# Mutating a nanobody against a DUF1292 protein

A cysteine just ahead of a β-strand marked this site on the target, a DUF1292 domain-containing protein from Eubacteriales. Its backbone hydrogen-bonded with the backbone of the starting nanobody's CDR3. Nearby, an acidic target loop met CDR2, while a target helix ran past CDR3 and CDR1.

Target sequence: MEKIKFKIEGSEEFDEFFVLASTVVAGCTYLLVTEDEEGDSDCYILLEKTSENMDEIAYEIVEDEVTLGSLSKIFEELIDDISIEQ

Starting nanobody: EVQLLESGGGLVQPGGSLRLSCAASGRSLSLFILAWFRQAPGKERELVSEIGIRNHAKYADSVKGRFTISRDNSKNTLYLQMNSLKPEDTAVYYCNAKFKLAPLKGDYWGQGTLVTVSS

Here is the predicted structure of the unmutated complex.
């Protein structure tokens, strides 16, 4: 499982997450991530953004309930497909 | 909303086996941590086993090696295989599902299925 280190927009600190899946919706890249490899912690959906410095990719945690509802259905299917293939 | 329906409980002799099922409707369980809890008469509800979204399983010490938790996301169902049953396993067993996509919340319970282990 891929682990990434990234900067949340509006924060000076870097966070580490494991990437479970990714998708592009309406030209925006979203990542489904979790705090621990075993999946006992919360998951988040991150929106990939271009940082002001252009040297780094920044991410915003998606908190809008309507957006989360729509994206969660997409990610649920992606996760189920991965499980079936294993 | 999510509805959870347990089945598979019953009366069994010591040393016997049972398989519990928990079928979910209303929503995919793929982003849920799933668990079995049990409550014996006069006792507090206790965690029996838990399975994460990546299928990592955890067990209470009292059931390790005898119980196996599993999930089948394509059937939206959680299972508990109980082997080598003992009288102290007698309890009502509850299915639990906790939604893990923050900041959304979801914590759902079934109505329970009775398991009685008696000679």
């Amino acid at each position: 499982m891929e682990k990434i280190k990234f900067k949340i927009e509006g924060s000076e600190e870097f966070d580490e997450f494991f990437v479970l899946a990714s998708t592009v919706v309406a030209g925006c890249t979203y990542l489904l991530v979790t705090e621990d490899e075993e999946g006992d912690s919360d998951c988040y959906i991150l929106l990939e953004k271009t940082s002001e410095n252009m040297d780094e990719i920044a991410y915003e945690i998606v908190e809008d309930e309507v957006t989360l509802g729509s994206l969660s259905k997409i990610f649920e299917e992606l996760i189920d497909d991965i499980s079936i293939e294993q | 909303e999510v509805q959870l329906l347990e089945s598979g409980g019953g009366l069994v002799q010591p040393g016997g086996s049972l398989r519990l099922s928990c079928a979910a409707s209303g929503r995919s369980l793929s982003l849920f941590i799933l668990a079995w809890f049990r409550q014996a008469p006069g006792k507090e509800r206790e965690l029996v086993s838990e399975i994460g979204i990546r299928n990592h399983a955890k067990y209470a010490d009292s059931v390790k090696g005898r119980f196996t938790i599993s999930r089948d996301n394509s059937k939206n169902t959680l299972y508990l295989q109980m082997n080598s049953l003992k009288p102290e396993d007698t309890a009502v067993y509850y299915c639990n599902a906790k939604f893990k996509l923050a900041p959304l919340k979801g914590d759902y319970w079934g109505q329970g299925t009775l398991v009685t282990v008696s000679s």

All structures and binding outcomes here were computed by a structure prediction model, and none was measured experimentally. Residues are numbered sequentially along each chain, without an antibody numbering scheme. Each variant was built from, and compared with, the best design so far, called the reference. Mutations were always in the nanobody.

## Leu101→Ser

Leu101→Ser was predicted to impair binding severely. In the reference, this CDR3 leucine nestled among the target's Cys43, Tyr44, Ile45, Leu68 and Ser72, where strand meets helix. With serine, the nanobody could not be placed reliably. A small polar side chain probably made a poor partner for this largely hydrophobic patch, and the leucine stayed.

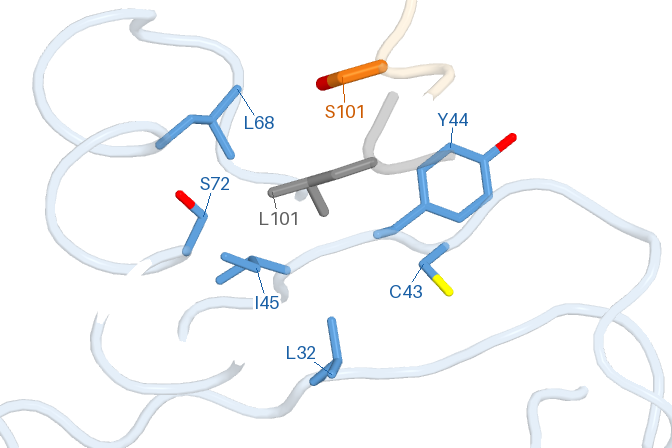
Leu101→Ser laid onto the reference pose, with the old side chain gray, the new one orange, and target residues including Ile45, Leu68 and Ser72 blue. These views use one predicted model apiece and draw its polar contacts as dashes; the text follows the consensus of the predictions, so the two can differ.

## Gly52→Lys

The CDR2 mutation Gly52→Lys was predicted to impair binding and was dropped. Glycine had only grazed the target's Gly39 and Asp40, and the variant gave no trustworthy complex. Although a positive charge might seem suited to an acidic loop, lysine may have been too long for the space available.

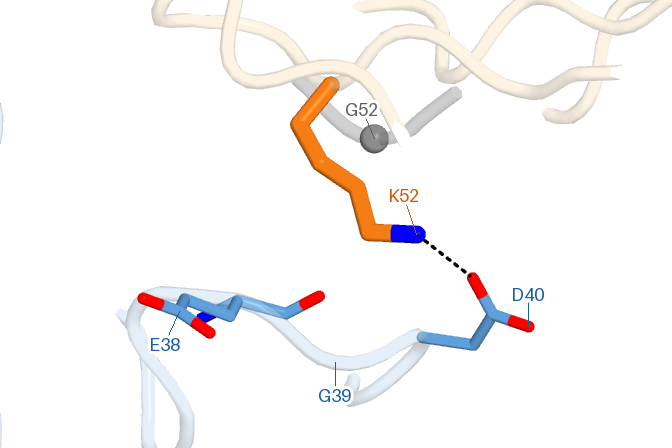
Gly52→Lys beside the target's Glu38, Gly39 and Asp40.

## Lys58→Thr

With Lys58→Thr, predicted binding was essentially unchanged. The CDR2 lysine had formed a salt bridge with the target's Asp40, whereas threonine made no lasting contact. The bridge apparently contributed little, as is common when water competes for charged groups. The reference kept its lysine.

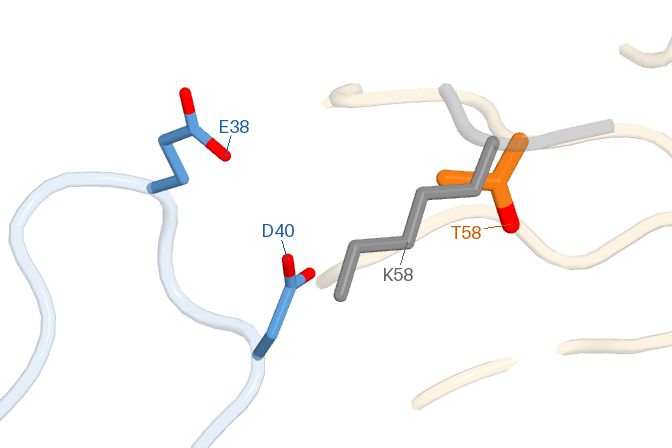
Lys58→Thr near the target's Glu38 and Asp40.

## Leu31→Tyr

In CDR1, Leu31→Tyr was predicted to impair binding greatly. Leucine had rested against Ser72 and Glu76 on the target helix, and with tyrosine the model settled on no convincing arrangement. The larger, rigid ring and its hydroxyl may not have fitted against the helix. The variant was discarded.

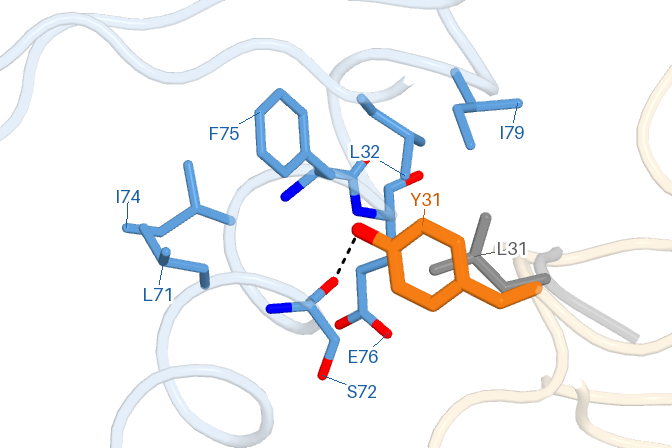
Leu31→Tyr with target residues including Leu32, Ser72, Phe75 and Glu76.

## Arg27→Leu, Ser28→Arg and Pro103→Tyr

Together, Arg27→Leu, Ser28→Arg and Pro103→Tyr were predicted to impair binding, and none was kept. In CDR1, Arg27 had formed a salt bridge with the target's Glu76, which Ser28 also touched. In CDR3, Pro103 had lain against the target's Glu63 and Leu68. The variant's placement was uncertain. Losing proline might have loosened CDR3, but the effect could not be assigned to any one mutation.

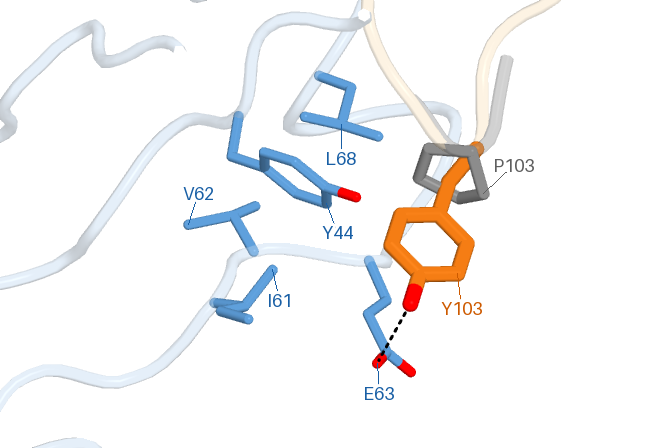
Pro103→Tyr with target residues including Tyr44, Glu63 and Leu68.

## Ile33→Val, Ala102→Arg and Leu104→Tyr

Combining Ile33→Val, Ala102→Arg and Leu104→Tyr left predicted binding about where it was. Val33 touched the target's Asp40 as isoleucine had. Arg102 preserved alanine's contacts with the target's Asp42 and Tyr44 and its backbone hydrogen bond with Cys43, and added a salt bridge to Asp42. The nanobody's Lys100 also picked up a contact with the target's Ser41.

Tyr104, however, lost leucine's hold on the target's Glu65 and Leu68. Gains and losses may have cancelled, or each may have been minor. The reference stood.

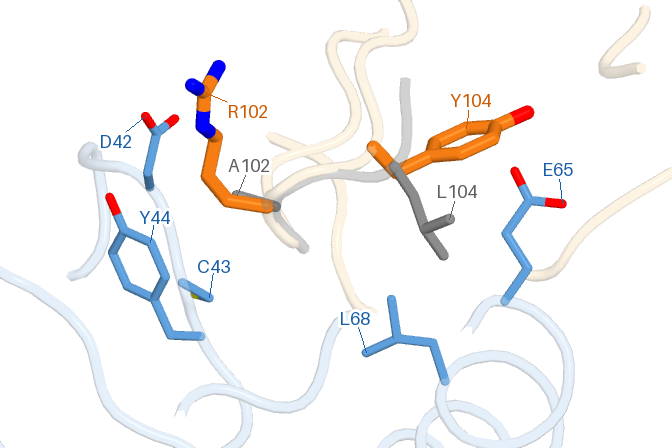
Ala102→Arg and Leu104→Tyr with the target's Asp42, Cys43, Tyr44, Glu65 and Leu68.

## Ile53→Asn

Ile53→Asn was predicted to impair binding sharply and was rejected. This CDR2 isoleucine had only brushed the target's Leu20, Gly39 and Cys43, yet the variant had no dependable binding mode. Such light contacts did not explain so large a loss. Isoleucine may have sheltered a nonpolar surface or supported the shape of the nanobody's loops.

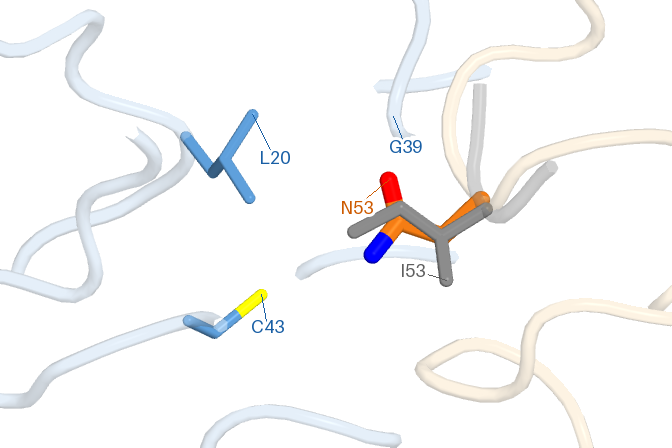
Ile53→Asn near the target's Leu20, Gly39 and Cys43.

## Arg54→Pro

Predicted binding held steady with Arg54→Pro. Proline kept this CDR2 position against the target's Met1 and Leu20, but gave up arginine's contact with Glu38 and its hydrogen bond to the Glu37 backbone. Elsewhere, the nanobody's Leu31, Ile33 and Asn73 gained contacts with the target's Leu32, Gly39 and Asp80, respectively, which perhaps compensated. The mutation was not carried forward.

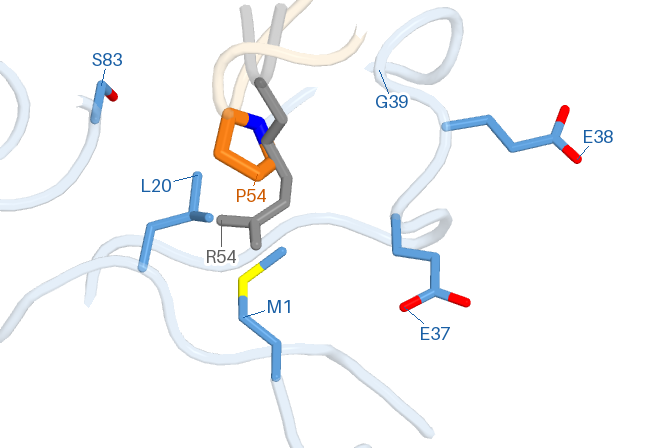
Arg54→Pro with target residues including Met1, Leu20, Glu37 and Glu38.

## Leu31→Lys

Introducing Leu31→Lys was predicted to impair binding heavily. Where leucine had sat against the target's Ser72 and Glu76, lysine left the docking unresolved. Burying a charge there was probably costly, even with a glutamate nearby. Taken with the tyrosine result, this suggested a preference for a medium-sized nonpolar side chain, and leucine remained.

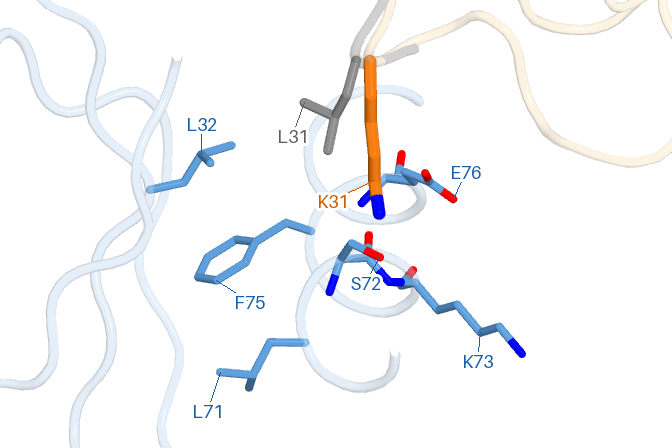
Leu31→Lys laid onto the reference pose, with target residues including Leu32, Ser72, Phe75 and Glu76.

## Arg27→Gln

Arg27→Gln was predicted to improve binding, and this variant became the reference. Arginine's salt bridge with the target's Glu76 gave way to a glancing touch from glutamine. The contacts did not account for the gain, but the result indicated that this charge pair was dispensable, even on so acidic a target.

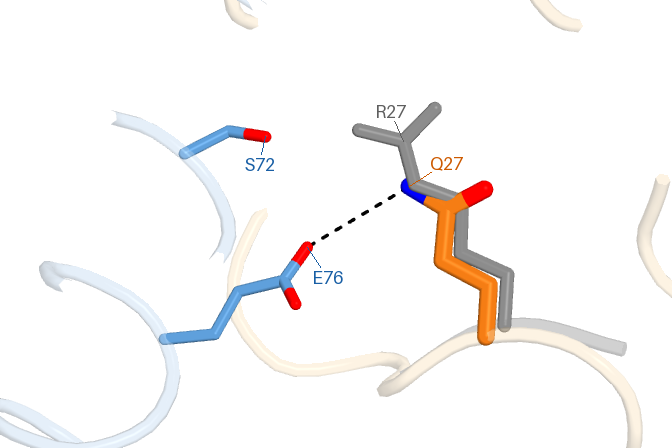
Arg27→Gln near the target's Ser72 and Glu76.

## Gly106→Ser

On the Gln27 background, Gly106→Ser was predicted to impair binding. Neither residue made a stable contact with the target, but the nanobody's Ala102 lost its packing against the target's Asp42. Glycine allows backbone angles that other residues disfavor, so serine may have acted indirectly by reshaping CDR3. Glycine was retained.

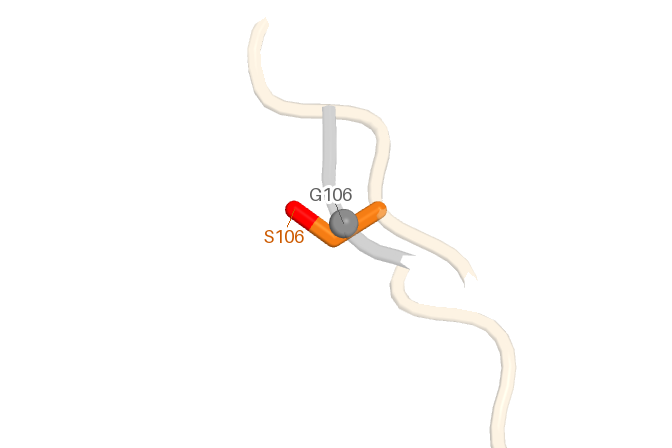
Gly106→Ser, with no target residue close enough to be drawn.

## Lys100→Met

Lys100→Met made no appreciable difference to predicted binding, so the reference was unchanged. Methionine lost lysine's packing and salt bridge with the target's Asp42, while keeping the contact with Ser41 and the backbone hydrogen bond with Cys43. This CDR3 position seemed to depend more on its main chain than on its charge.

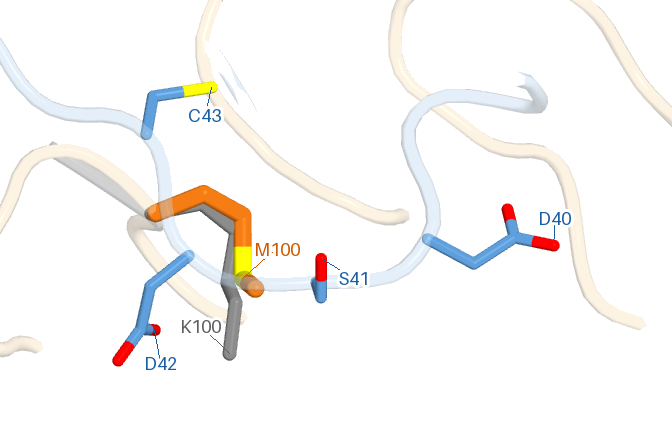
Lys100→Met beside the target's Asp40, Ser41, Asp42 and Cys43.

## Leu101→Trp

The Leu101→Trp mutation was predicted to impair binding drastically and was set aside. Leucine had fitted between the target's Cys43, Tyr44 and Ile45 on one side and Leu68 and Ser72 on the other. No credible complex emerged with tryptophan. Hydrophobicity alone appeared insufficient, with the bulky indole probably overfilling the space.

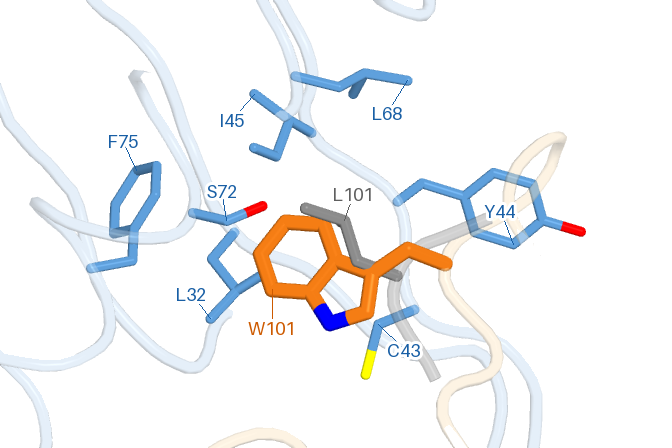
Leu101→Trp with target residues including Ile45, Leu68, Ser72 and Phe75.

## Gly52→Ser, Lys100→Met and Leu101→Val

As a group, Gly52→Ser, Lys100→Met and Leu101→Val were predicted to improve binding, and all three joined Gln27 in the reference. Where glycine had scarcely reached the target loop, Ser52 packed against Gly39 and Asp40 and hydrogen-bonded to the Glu38 backbone. Its neighbor Ile53 also settled against the target's Gly39.

Met100 again kept the target's Ser41 and Cys43 while releasing Asp42. Of leucine's partners on the target, Val101 retained only Ile45, so a smaller aliphatic residue was tolerated in this setting. The serine hydrogen bond was a plausible source of the gain, but neither Ser52 nor Val101 was tested alone.

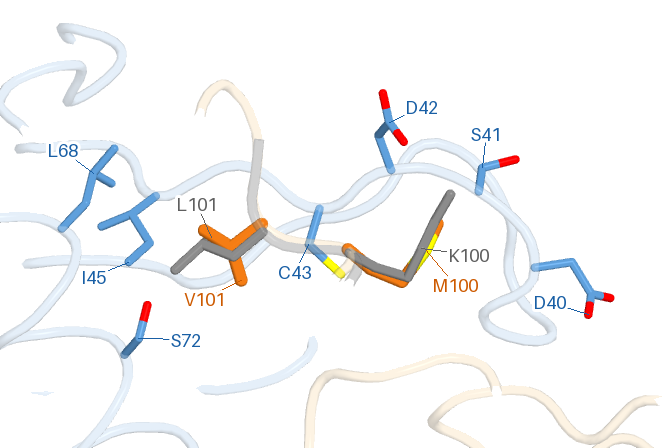
Leu101→Val and Lys100→Met with target residues including Ser41, Asp42, Cys43 and Ile45.

## Ile33→Ala

Shortening a CDR1 side chain with Ile33→Ala was predicted to improve binding, and the mutation was carried forward. Isoleucine had leaned on the target's Asp40, while alanine made no persistent contact. The nanobody's Ile53 lost its packing on the target's Gly39, and the nanobody's Glu50 no longer sat close to the like-charged Asp40. The extra room may have let the acidic loop settle with less repulsion.

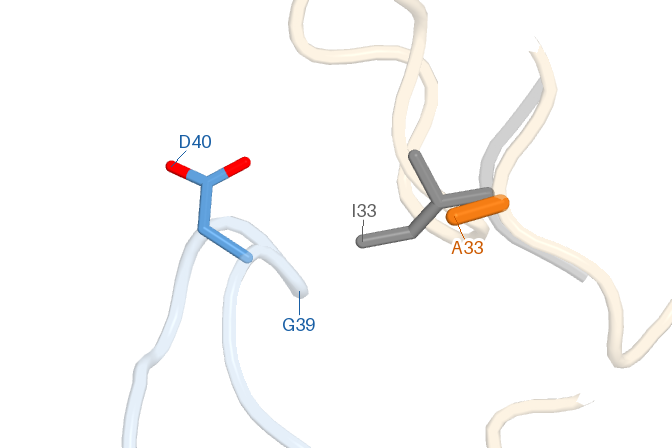
Ile33→Ala near the target's Gly39 and Asp40.

## Ser30→Gly, Lys58→Asn and Phe99→Leu

The combination of Ser30→Gly, Lys58→Asn and Phe99→Leu was predicted to impair binding and was not adopted. Gly30 lost serine's hydrogen bond to the target's Asp80 and most of its contact with Glu76, which the nanobody's Ser28 also stopped packing against. Asn58 merely skimmed the target's Asp40 in place of a salt bridge, and Leu99 lost phenylalanine's faint contact with the target's Ser72.

Since Lys58→Thr had been neutral in the starting design, a looser grip on the helix was a reasonable explanation, although the mutations were not separated.

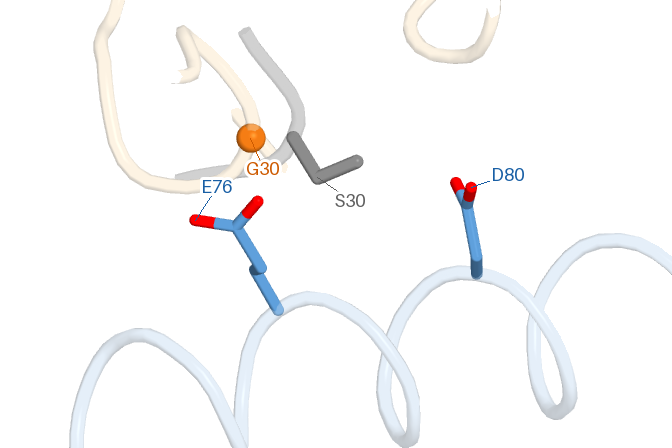
Ser30→Gly beside the target's Glu76 and Asp80.

## The resulting design

The best design overall carried Arg27→Gln, Ile33→Ala, Gly52→Ser, Lys100→Met and Leu101→Val. Together these were predicted to improve binding greatly over the start, and the interface was modelled with confidence.

Final nanobody: EVQLLESGGGLVQPGGSLRLSCAASGQSLSLFALAWFRQAPGKERELVSEISIRNHAKYADSVKGRFTISRDNSKNTLYLQMNSLKPEDTAVYYCNAKFMVAPLKGDYWGQGTLVTVSS

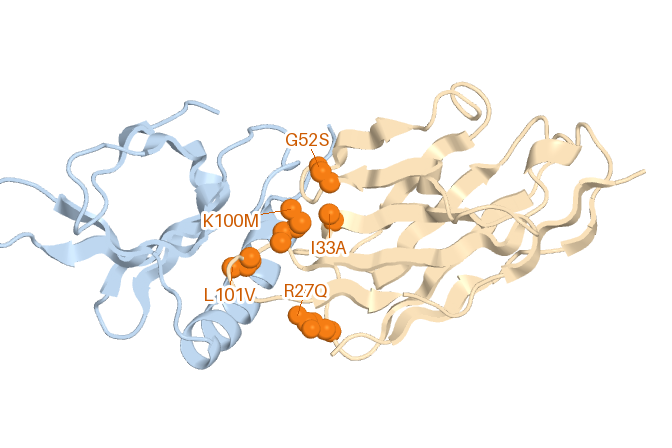
The whole final complex, with the target pale blue, the nanobody pale orange, and side chains that differ from the start as orange spheres.

## What this target wanted from a binder

The predictions favored moderately sized aliphatic side chains at three nanobody positions: leucine at 31 against the target helix, isoleucine at 53, and valine or leucine at 101 against the target's Ile45. In CDR3, residues 100 and 102 hydrogen-bonded through their backbones with the target's Cys43 and tolerated different side chains, while Pro103 and Leu104 covered the target's Leu68.

At the target's acidic loop, the favored design placed small residues, Ala33 and a hydrogen-bonding Ser52, with Arg54, His56 and Lys58 supplying further polar contacts. Along the helix, its Ser28 and Ser30 lay against the target's Glu76, and Ser30 hydrogen-bonded to the target's Asp80.

The predictions argued against tyrosine or lysine at 31, lysine at 52, asparagine at 53, serine or tryptophan at 101, and serine in place of Gly106. They gave little reason to pursue salt bridges, since removing those at 27, 58 and 100 was neutral or beneficial. Despite the target's negative charge, predicted binding appeared to depend more on side-chain fit and backbone hydrogen bonding.